A leucine on one of the target's helices sat in the middle of this binding site, with a tyrosine on either side and an aspartate and an arginine on the neighbouring helix. The target was a C_GCAxxG_C_C family protein from Bacteroidia, and its partner was a 65-residue minibinder. All structures and binding effects described here were predicted by a model, not measured in experiments.

Target sequence: MKEIEEKAIHSFNNGMNCSQSVLTAYADHLKFDPKMALSVATGFGGGMGEMQKTCGAVTGAFMVLGIHNSKKHPENTEAVKATNEMVKKFSHYFKALYGSLDCKGILNCDFTTISGEKEFKEKDMKKNICSKCISDSIRLIELITKE

Starting binder: QRKKSRHERMMDKALRKGRRKLRRLIAAVGPGPIPDIEKSSILIDFMLEYLEENPNDDPDVDDDQ

The predicted pose of the binder on its target:
Amino acid sequence: MKEIEEKAIHSFNNGMNCSQSVLTAYADHLKFDPKMALSVATGFGGGMGEMQKTCGAVTGAFMVLGIHNSKKHPENTEAVKATNEMVKKFSHYFKALYGSLDCKGILNCDFTTISGEKEFKEKDMKKNICSKCISDSIRLIELITKE
Amino acid sequence: QRKKSRHERMMDKALRKGRRKLRRLIAAVGPGPIPDIEKSSILIDFMLEYLEENPNDDPDVDDDQ
């Protein structure tokens, strides 16, 4: 758990977005190509294309859960069913912790405006909020998949 | 209505316990000293603490103290 969190935070601090950071942190544990994972997760940063919708730490977790269940359930119908179930659980607990699944709701900041972008940088929301979302997203993945 | 596993019911109990502990902390120090984002991280810390310390607890007994 701590090793995966540390890898994700390191990636985030060295140029990866939230979704890339969460997904690629599982490459060794779940045995997948981190370069492909980086590419697949690219569009989910900044709440999907910087639209401040679903948080990248959340979408990254959804992709991890998909890989986890696809490896656990070779038959696709069962992998889909198990993944949907875990995505609902993850979303329930993440929303209970952060009040929202959306980047804008979590930050309480519209970084698409001049004043919001200034606030985001001045309050160092990347470090003070987004990094915590990444770490806690991974902690929730581990809690949910531990069963 | 999907039936929840014991694990999920334990997570729900841990969340309730964590929320109560967080409310006690806020009451003790006041709502202003703890930023909202720190409250989220503190809450999951309390959840994990409960689950680690009480692995054999009965999730169906509500014994909030």

That central leucine was the target's Leu97. The binder's first helix lay against target Tyr93, while its second crossed Leu97 and Tyr98 and reached Asp136, Arg139 and Leu143. This starting binder served as the first lead, and each design was made from the current lead and compared with it.

## Design 1: position 40

Mutating binder serine 40 to leucine made binding far less likely, by the model. The serine, in the second helix, had hydrogen-bonded to the backbone of target Leu97 and rested against Tyr98. The variant could not be placed reliably, perhaps because leucine needed more room.

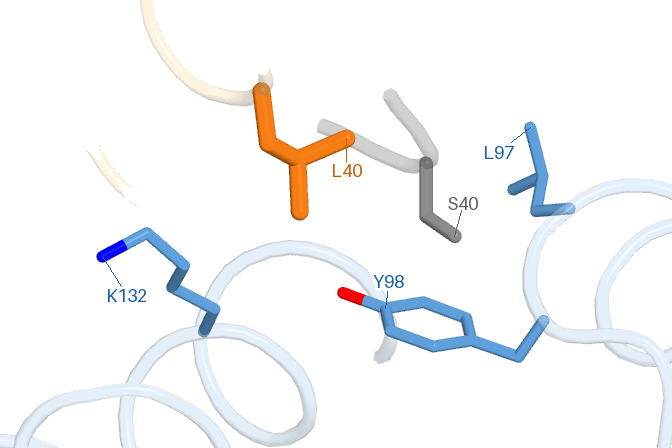
Serine 40 to leucine, overlaid on the earlier pose, with the old side chain gray, the new one orange, and target Leu97, Tyr98 and Lys132 blue. Here and below, any dashes link polar atoms that lie close in one sampled model; the text counts only contacts that most of the models share.

## Design 2: position 43

One helical turn along, changing binder leucine 43 to glutamate ranked worse. The leucine had covered target Leu97, and no dependable pose emerged without it. A carboxylate, which is costly to strip of water, was probably a poor partner for that hydrocarbon surface.

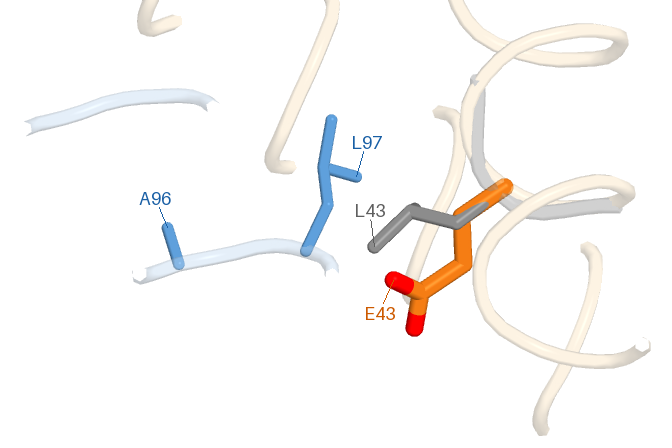
Leucine 43 to glutamate, beside target Ala96 and Leu97.

## Design 3: positions 45 and 48

With two mutations in the binder's second helix, aspartate 45 to serine and leucine 48 to isoleucine, the modelled interface improved. A salt bridge to target Arg139 became a hydrogen bond, while Ile48 kept the contact with target Leu143 and also leaned on Arg139. Elsewhere, binder Arg2 and Leu15 stopped packing against target Glu85 and Ala96, respectively. Extra packing along the long arginine side chain may have helped, though neither mutation was tested alone. This became the current lead.

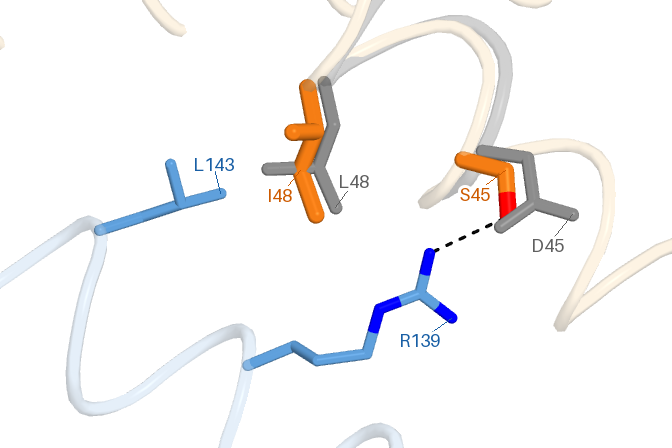
Aspartate 45 to serine and leucine 48 to isoleucine, with target Arg139 and Leu143.

## Design 4: position 40

Changing binder serine 40 to isoleucine ranked far worse. Isoleucine had no hydroxyl to offer the backbone of target Leu97, and it branched close to the main chain. The pose was too uncertain to inspect, but crowding was again plausible.

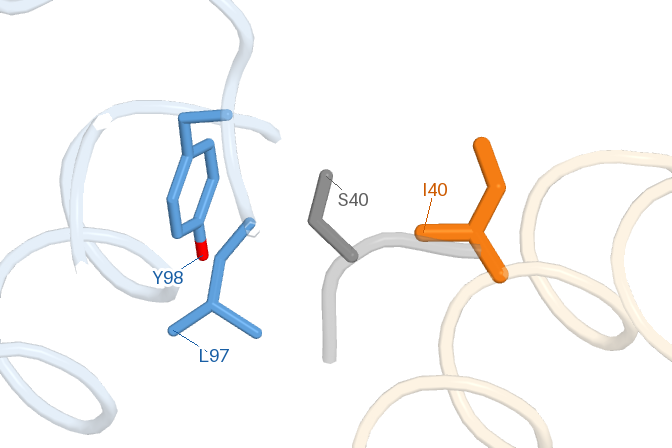
Serine 40 to isoleucine, overlaid on the earlier pose near target Leu97 and Tyr98.

## Design 5: position 12

In the binder's first helix, aspartate 12 to tryptophan caused the modelled interface to deteriorate sharply. The aspartate had hydrogen-bonded to target Tyr93. No convincing complex emerged with tryptophan, which could reflect the missing hydrogen-bond acceptor, the added bulk or both.

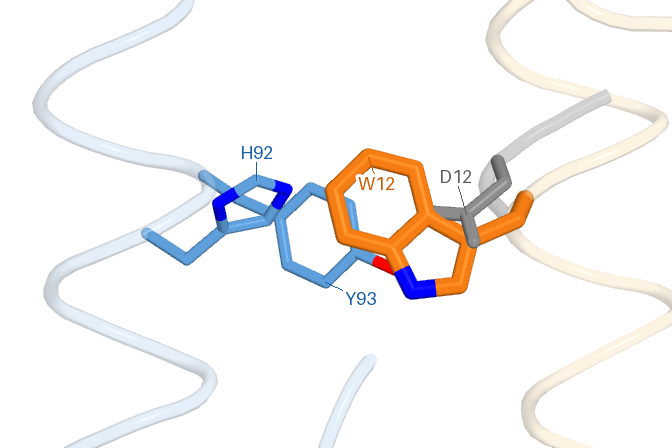
Aspartate 12 to tryptophan, overlaid on the earlier pose near target His92 and Tyr93.

## Design 6: positions 37 and 44

A binder combining isoleucine 37 to tyrosine with isoleucine 44 to leucine was more likely to bind, by the model. In the second helix, Ile37 had touched target Tyr98 and Ile129, whereas the broader tyrosine lay across Asn128, Ile129 and Lys132. Leu44 stayed against target Leu97, Asp136 and Arg139 but lost Leu140, and binder Ser40 gained packing against Leu97. Either mutation could have supplied the benefit, and both passed into the current lead.

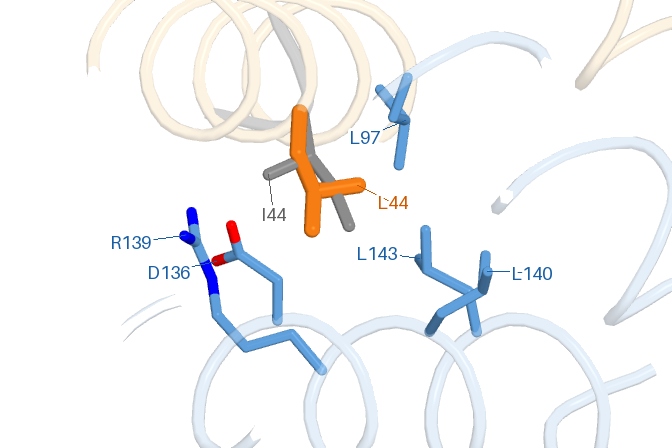
Isoleucine 44 to leucine, among target Leu97, Asp136, Arg139, Leu140 and Leu143.

## Design 7: positions 44 and 48

Pairing leucine 44 to lysine with isoleucine 48 to tryptophan ranked far worse. Between them, these binder residues had covered the target from Leu97 across Arg139 to Leu143. The model found no reliable arrangement, possibly because charge and bulk had entered a closely packed patch together.

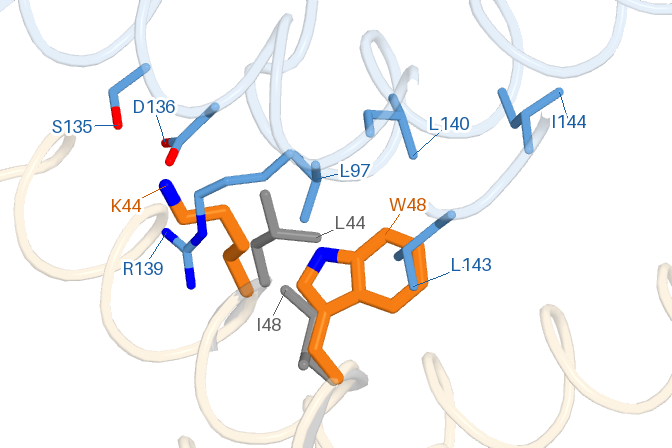
Leucine 44 to lysine and isoleucine 48 to tryptophan, overlaid on the earlier pose near target Leu97, Asp136, Arg139 and Leu143.

## Design 8: positions 44 and 51

The modelled interface deteriorated badly with binder leucine 44 to arginine and leucine 51 to lysine. Leu44 had sat against target Leu97, Asp136 and Arg139, and Leu51, further along the second helix, against Leu143. Positive charges probably suited neither packing role, although the uncertain pose left their separate effects unknown.

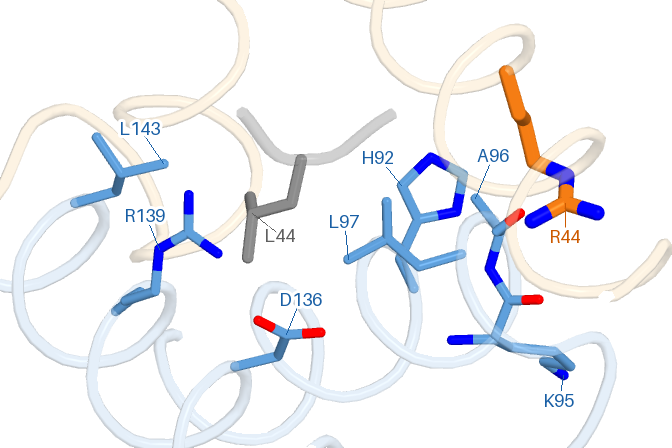
Leucine 44 to arginine, overlaid on the earlier pose near target Leu97, Asp136, Arg139 and Leu143.

## Design 9: position 40

Changing binder serine 40 to proline ranked better. Proline gave up the hydrogen bond to the backbone of target Leu97 but remained nestled against Leu97 and Tyr98, and binder Ser41 gained a backbone hydrogen bond with target Arg139. The compact, rigid ring may have fitted where leucine and isoleucine were too large. This design became the current lead.

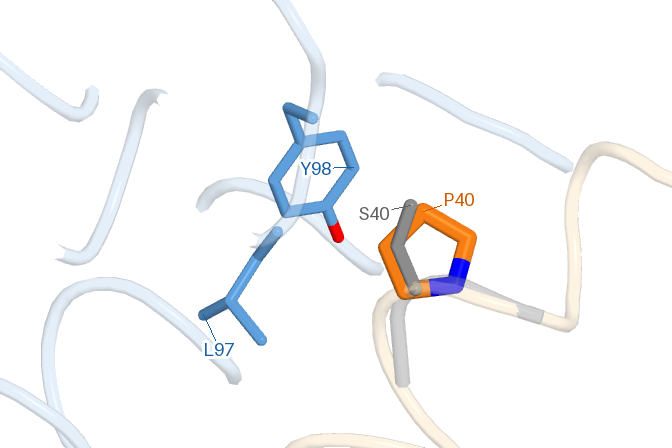
Serine 40 to proline, beside target Leu97 and Tyr98.

## Design 10: positions 18 and 40

Together, glycine 18 to alanine and proline 40 to glycine left the binder less likely to bind, by the model. Position 18, in the first helix, made no lasting target contact in either form. Gly40 only grazed target Leu97 and Asp136, and backbone hydrogen bonds disappeared between binder Arg19 and target Ala96 and between binder Ser41 and target Arg139. Losing the ring seemed the likelier cause, though it was not isolated.

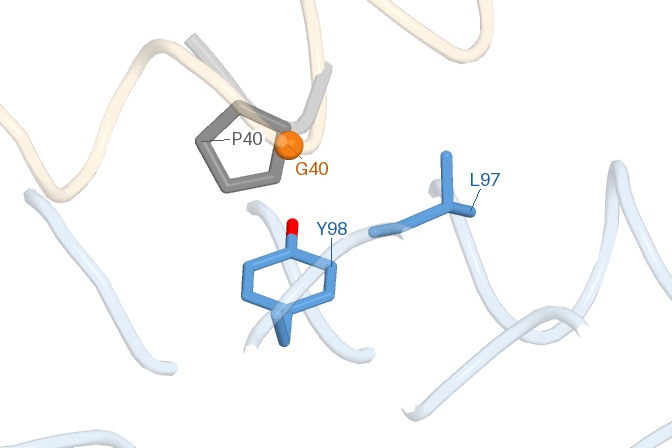
Proline 40 to glycine, beside target Leu97 and Tyr98.

## Design 11: positions 19 and 44

The binder carrying arginine 19 to asparagine and leucine 44 to threonine ranked far worse. It had no trustworthy pose. Asparagine may have been too short to reach the backbone of target Ala96 from the first helix, and threonine too small and polar to replace leucine against target Leu97.

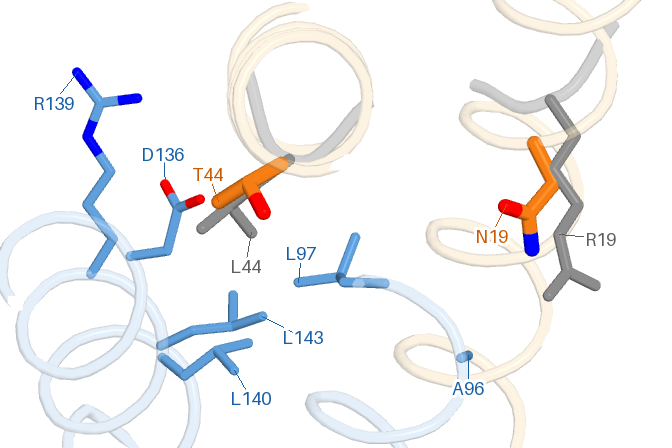
Arginine 19 to asparagine and leucine 44 to threonine, with target Ala96, Leu97, Asp136 and Arg139.

## Design 12: positions 5 and 40

By the model, binding became much less likely with serine 5 to glutamate and proline 40 to tryptophan. Binder Ser5, in a loop, had only brushed target Lys89, while Pro40 had pressed against target Leu97 and Tyr98. The variant's placement was unresolved, but the earlier results at position 40 made tryptophan's size the main suspect.

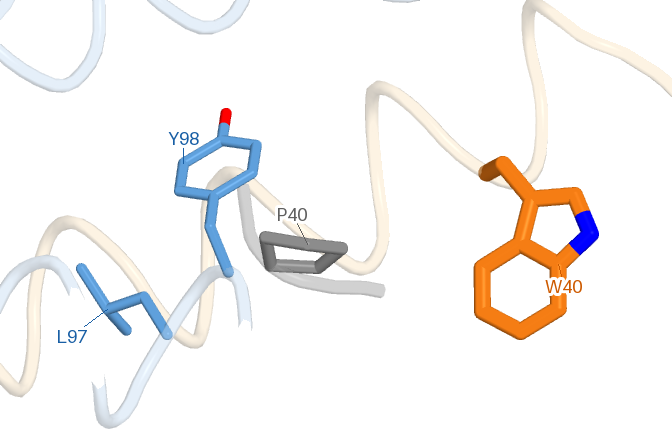
Proline 40 to tryptophan, overlaid on the earlier pose near target Leu97 and Tyr98.

## Design 13: position 37

Returning binder tyrosine 37 to isoleucine made the modelled interface deteriorate. In the current lead, tyrosine touched target Asn128 and Ile129, but isoleucine reached only Ile129. The backbone hydrogen bonds involving binder Arg19 and Ser41 also went. This single mutation supported a contribution from the tyrosine itself, probably through its broader surface.

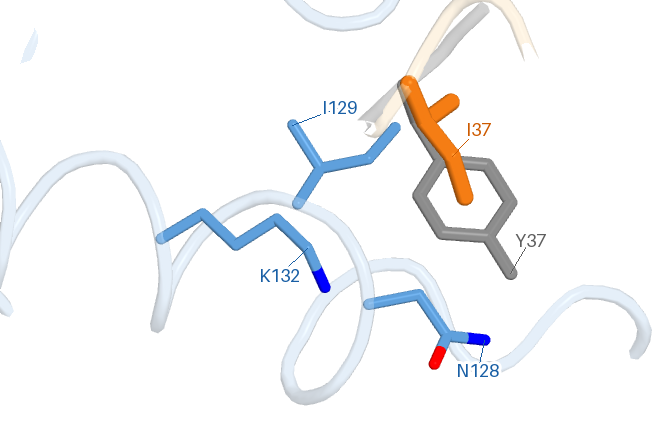
Tyrosine 37 to isoleucine, with target Asn128, Ile129 and Lys132.

## Design 14: position 40

Mutating binder proline 40 to leucine ranked far worse. The ring's fit against target Leu97 and Tyr98 gave way to an uncertain pose. Both residues were nonpolar, so size and shape seemed to matter more here than hydrophobicity alone.

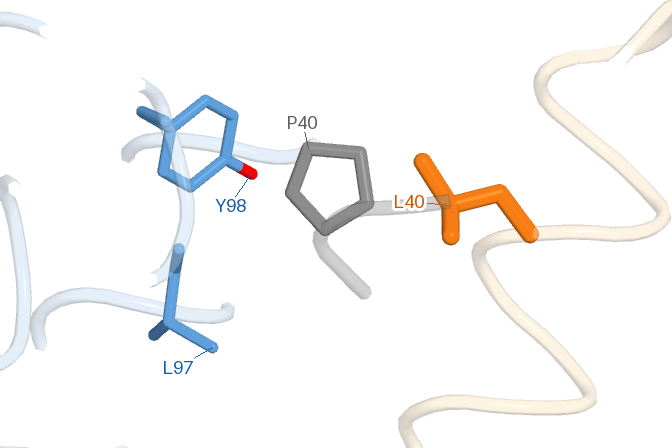
Proline 40 to leucine, overlaid on the earlier pose near target Leu97 and Tyr98.

## Design 15: position 51

With leucine 51 to glycine, the binder was far less likely to bind, by the model. The mutation removed the side chain that had met target Leu143, and no clear binding geometry remained. Glycine also tends to destabilize helices, so the binder's own fold may have suffered.

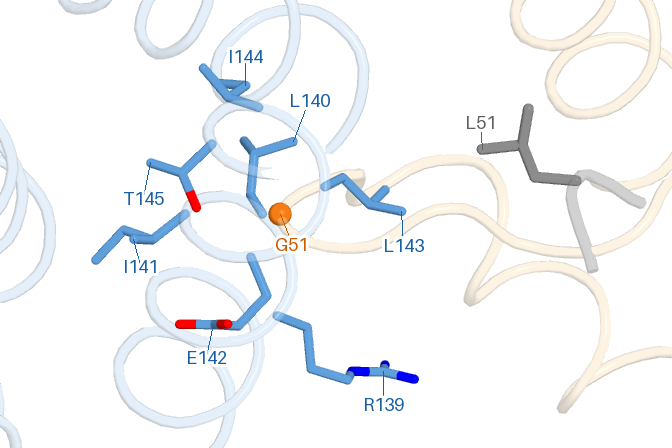
Leucine 51 to glycine, overlaid on the earlier pose near target Arg139, Leu140, Leu143 and Ile144.

## Design 16: positions 8 and 12

After two mutations in the binder's first helix, glutamate 8 to tryptophan and aspartate 12 to methionine, the modelled interface deteriorated greatly. Glu8 had lain against target Lys89 and Tyr93, with a backbone hydrogen bond to the latter, but Trp8 found no stable partner. Met12 touched Tyr93 without aspartate's hydrogen bond.

The whole binder shifted. Its Leu44 reached target Leu140, while its His7 lost packing against Glu147 and its Arg19 lost the bond to Ala96. The polar contacts around target Tyr93 may have helped hold the helix in place.

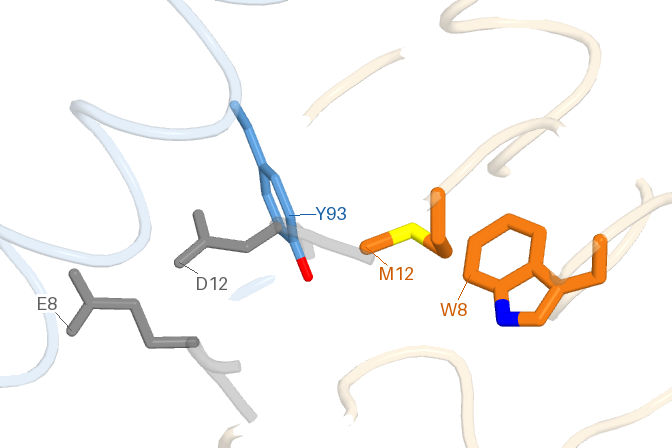
Glutamate 8 to tryptophan and aspartate 12 to methionine near target Tyr93, with the old binder overlaid on the new pose.

## Design 17: positions 11 and 12

Combining binder methionine 11 to lysine with aspartate 12 to leucine ranked worse. Lys11 preserved the packing against target Tyr93 and Leu143 and added a salt bridge to Glu147, while Leu12 replaced a hydrogen bond to Tyr93 with nonpolar contact. Binder Leu44 and Met47 gained contact with target Leu140 and Tyr93, respectively.

Binder Glu8 now bonded to Tyr93 through its side chain instead of its backbone, and binder His7 and Ser41 lost backbone hydrogen bonds. With gains and losses so mixed, the contacts did not clearly explain the result.

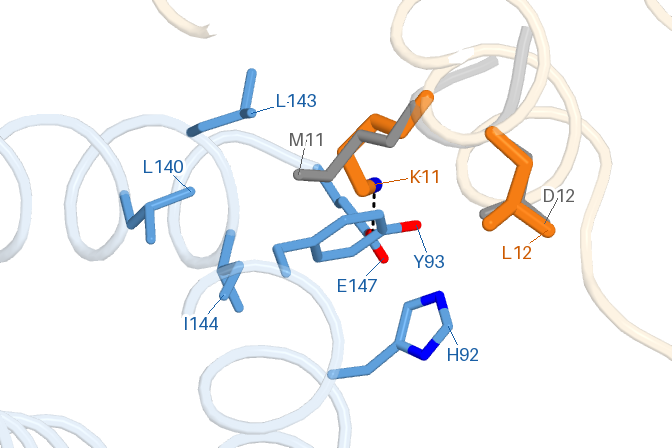
Methionine 11 to lysine and aspartate 12 to leucine, with target Tyr93, Leu140, Leu143 and Glu147.

## Design 18: position 44

On its own, binder leucine 44 to lysine made binding far less likely, by the model. Target Asp136 might have offered a salt bridge, yet no credible pose appeared. Burying a positive charge beside target Leu97 and Arg139 probably cost too much, in keeping with designs 7 and 8.

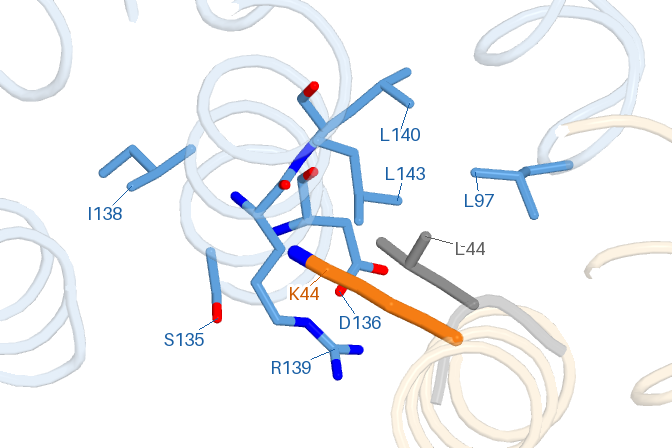
Leucine 44 to lysine, overlaid on the earlier pose near target Leu97, Asp136, Arg139 and Leu140.

## What the predictions favored

Design 9 was the best overall and ranked far better than the start. It carried Tyr37, Pro40, Leu44, Ser45 and Ile48, all in the binder's second helix.

Final binder: QRKKSRHERMMDKALRKGRRKLRRLIAAVGPGPIPDYEKPSILLSFMIEYLEENPNDDPDVDDDQ

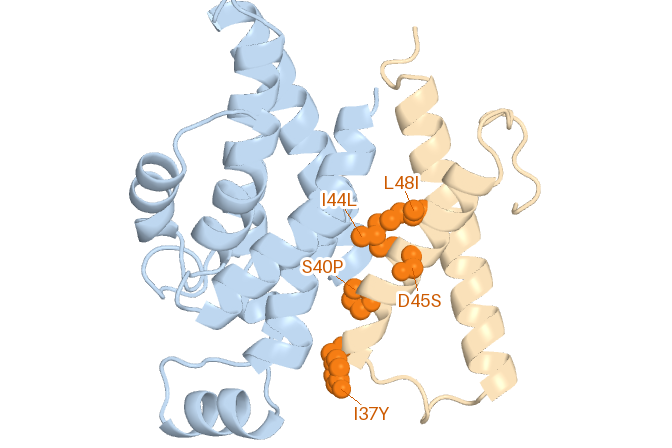
The final complex, with the target pale blue, the binder pale orange and the side chains that differ from the start as orange spheres.

The predictions favored a compact residue at binder position 40, against target Leu97 and Tyr98. Proline ranked best and serine was tolerated, while leucine and isoleucine fared far worse. Beside it, they favored an aliphatic stripe, with binder Leu43 and Leu44 over target Leu97, and binder Ile48 and Leu51 over target Leu143. At binder position 37, tyrosine was preferred to isoleucine for covering target Asn128 and Ile129.

Polar contacts framed this core in the model. Binder Ser41 and Ser45 engaged target Asp136 and Arg139, and binder His7 and Arg19 reached the target's backbone. Binder Glu8, Met11 and Asp12 surrounded target Tyr93, and every design that replaced the hydrogen-bonding aspartate ranked lower.

The changes to avoid, by these predictions, were bulk at binder position 40, charge at 43 or 44, loss of the side chain at 51, and hydrophobic replacements at 12. Glycine at 40 and threonine at 44 also looked unfavorable, though each was seen only alongside another mutation.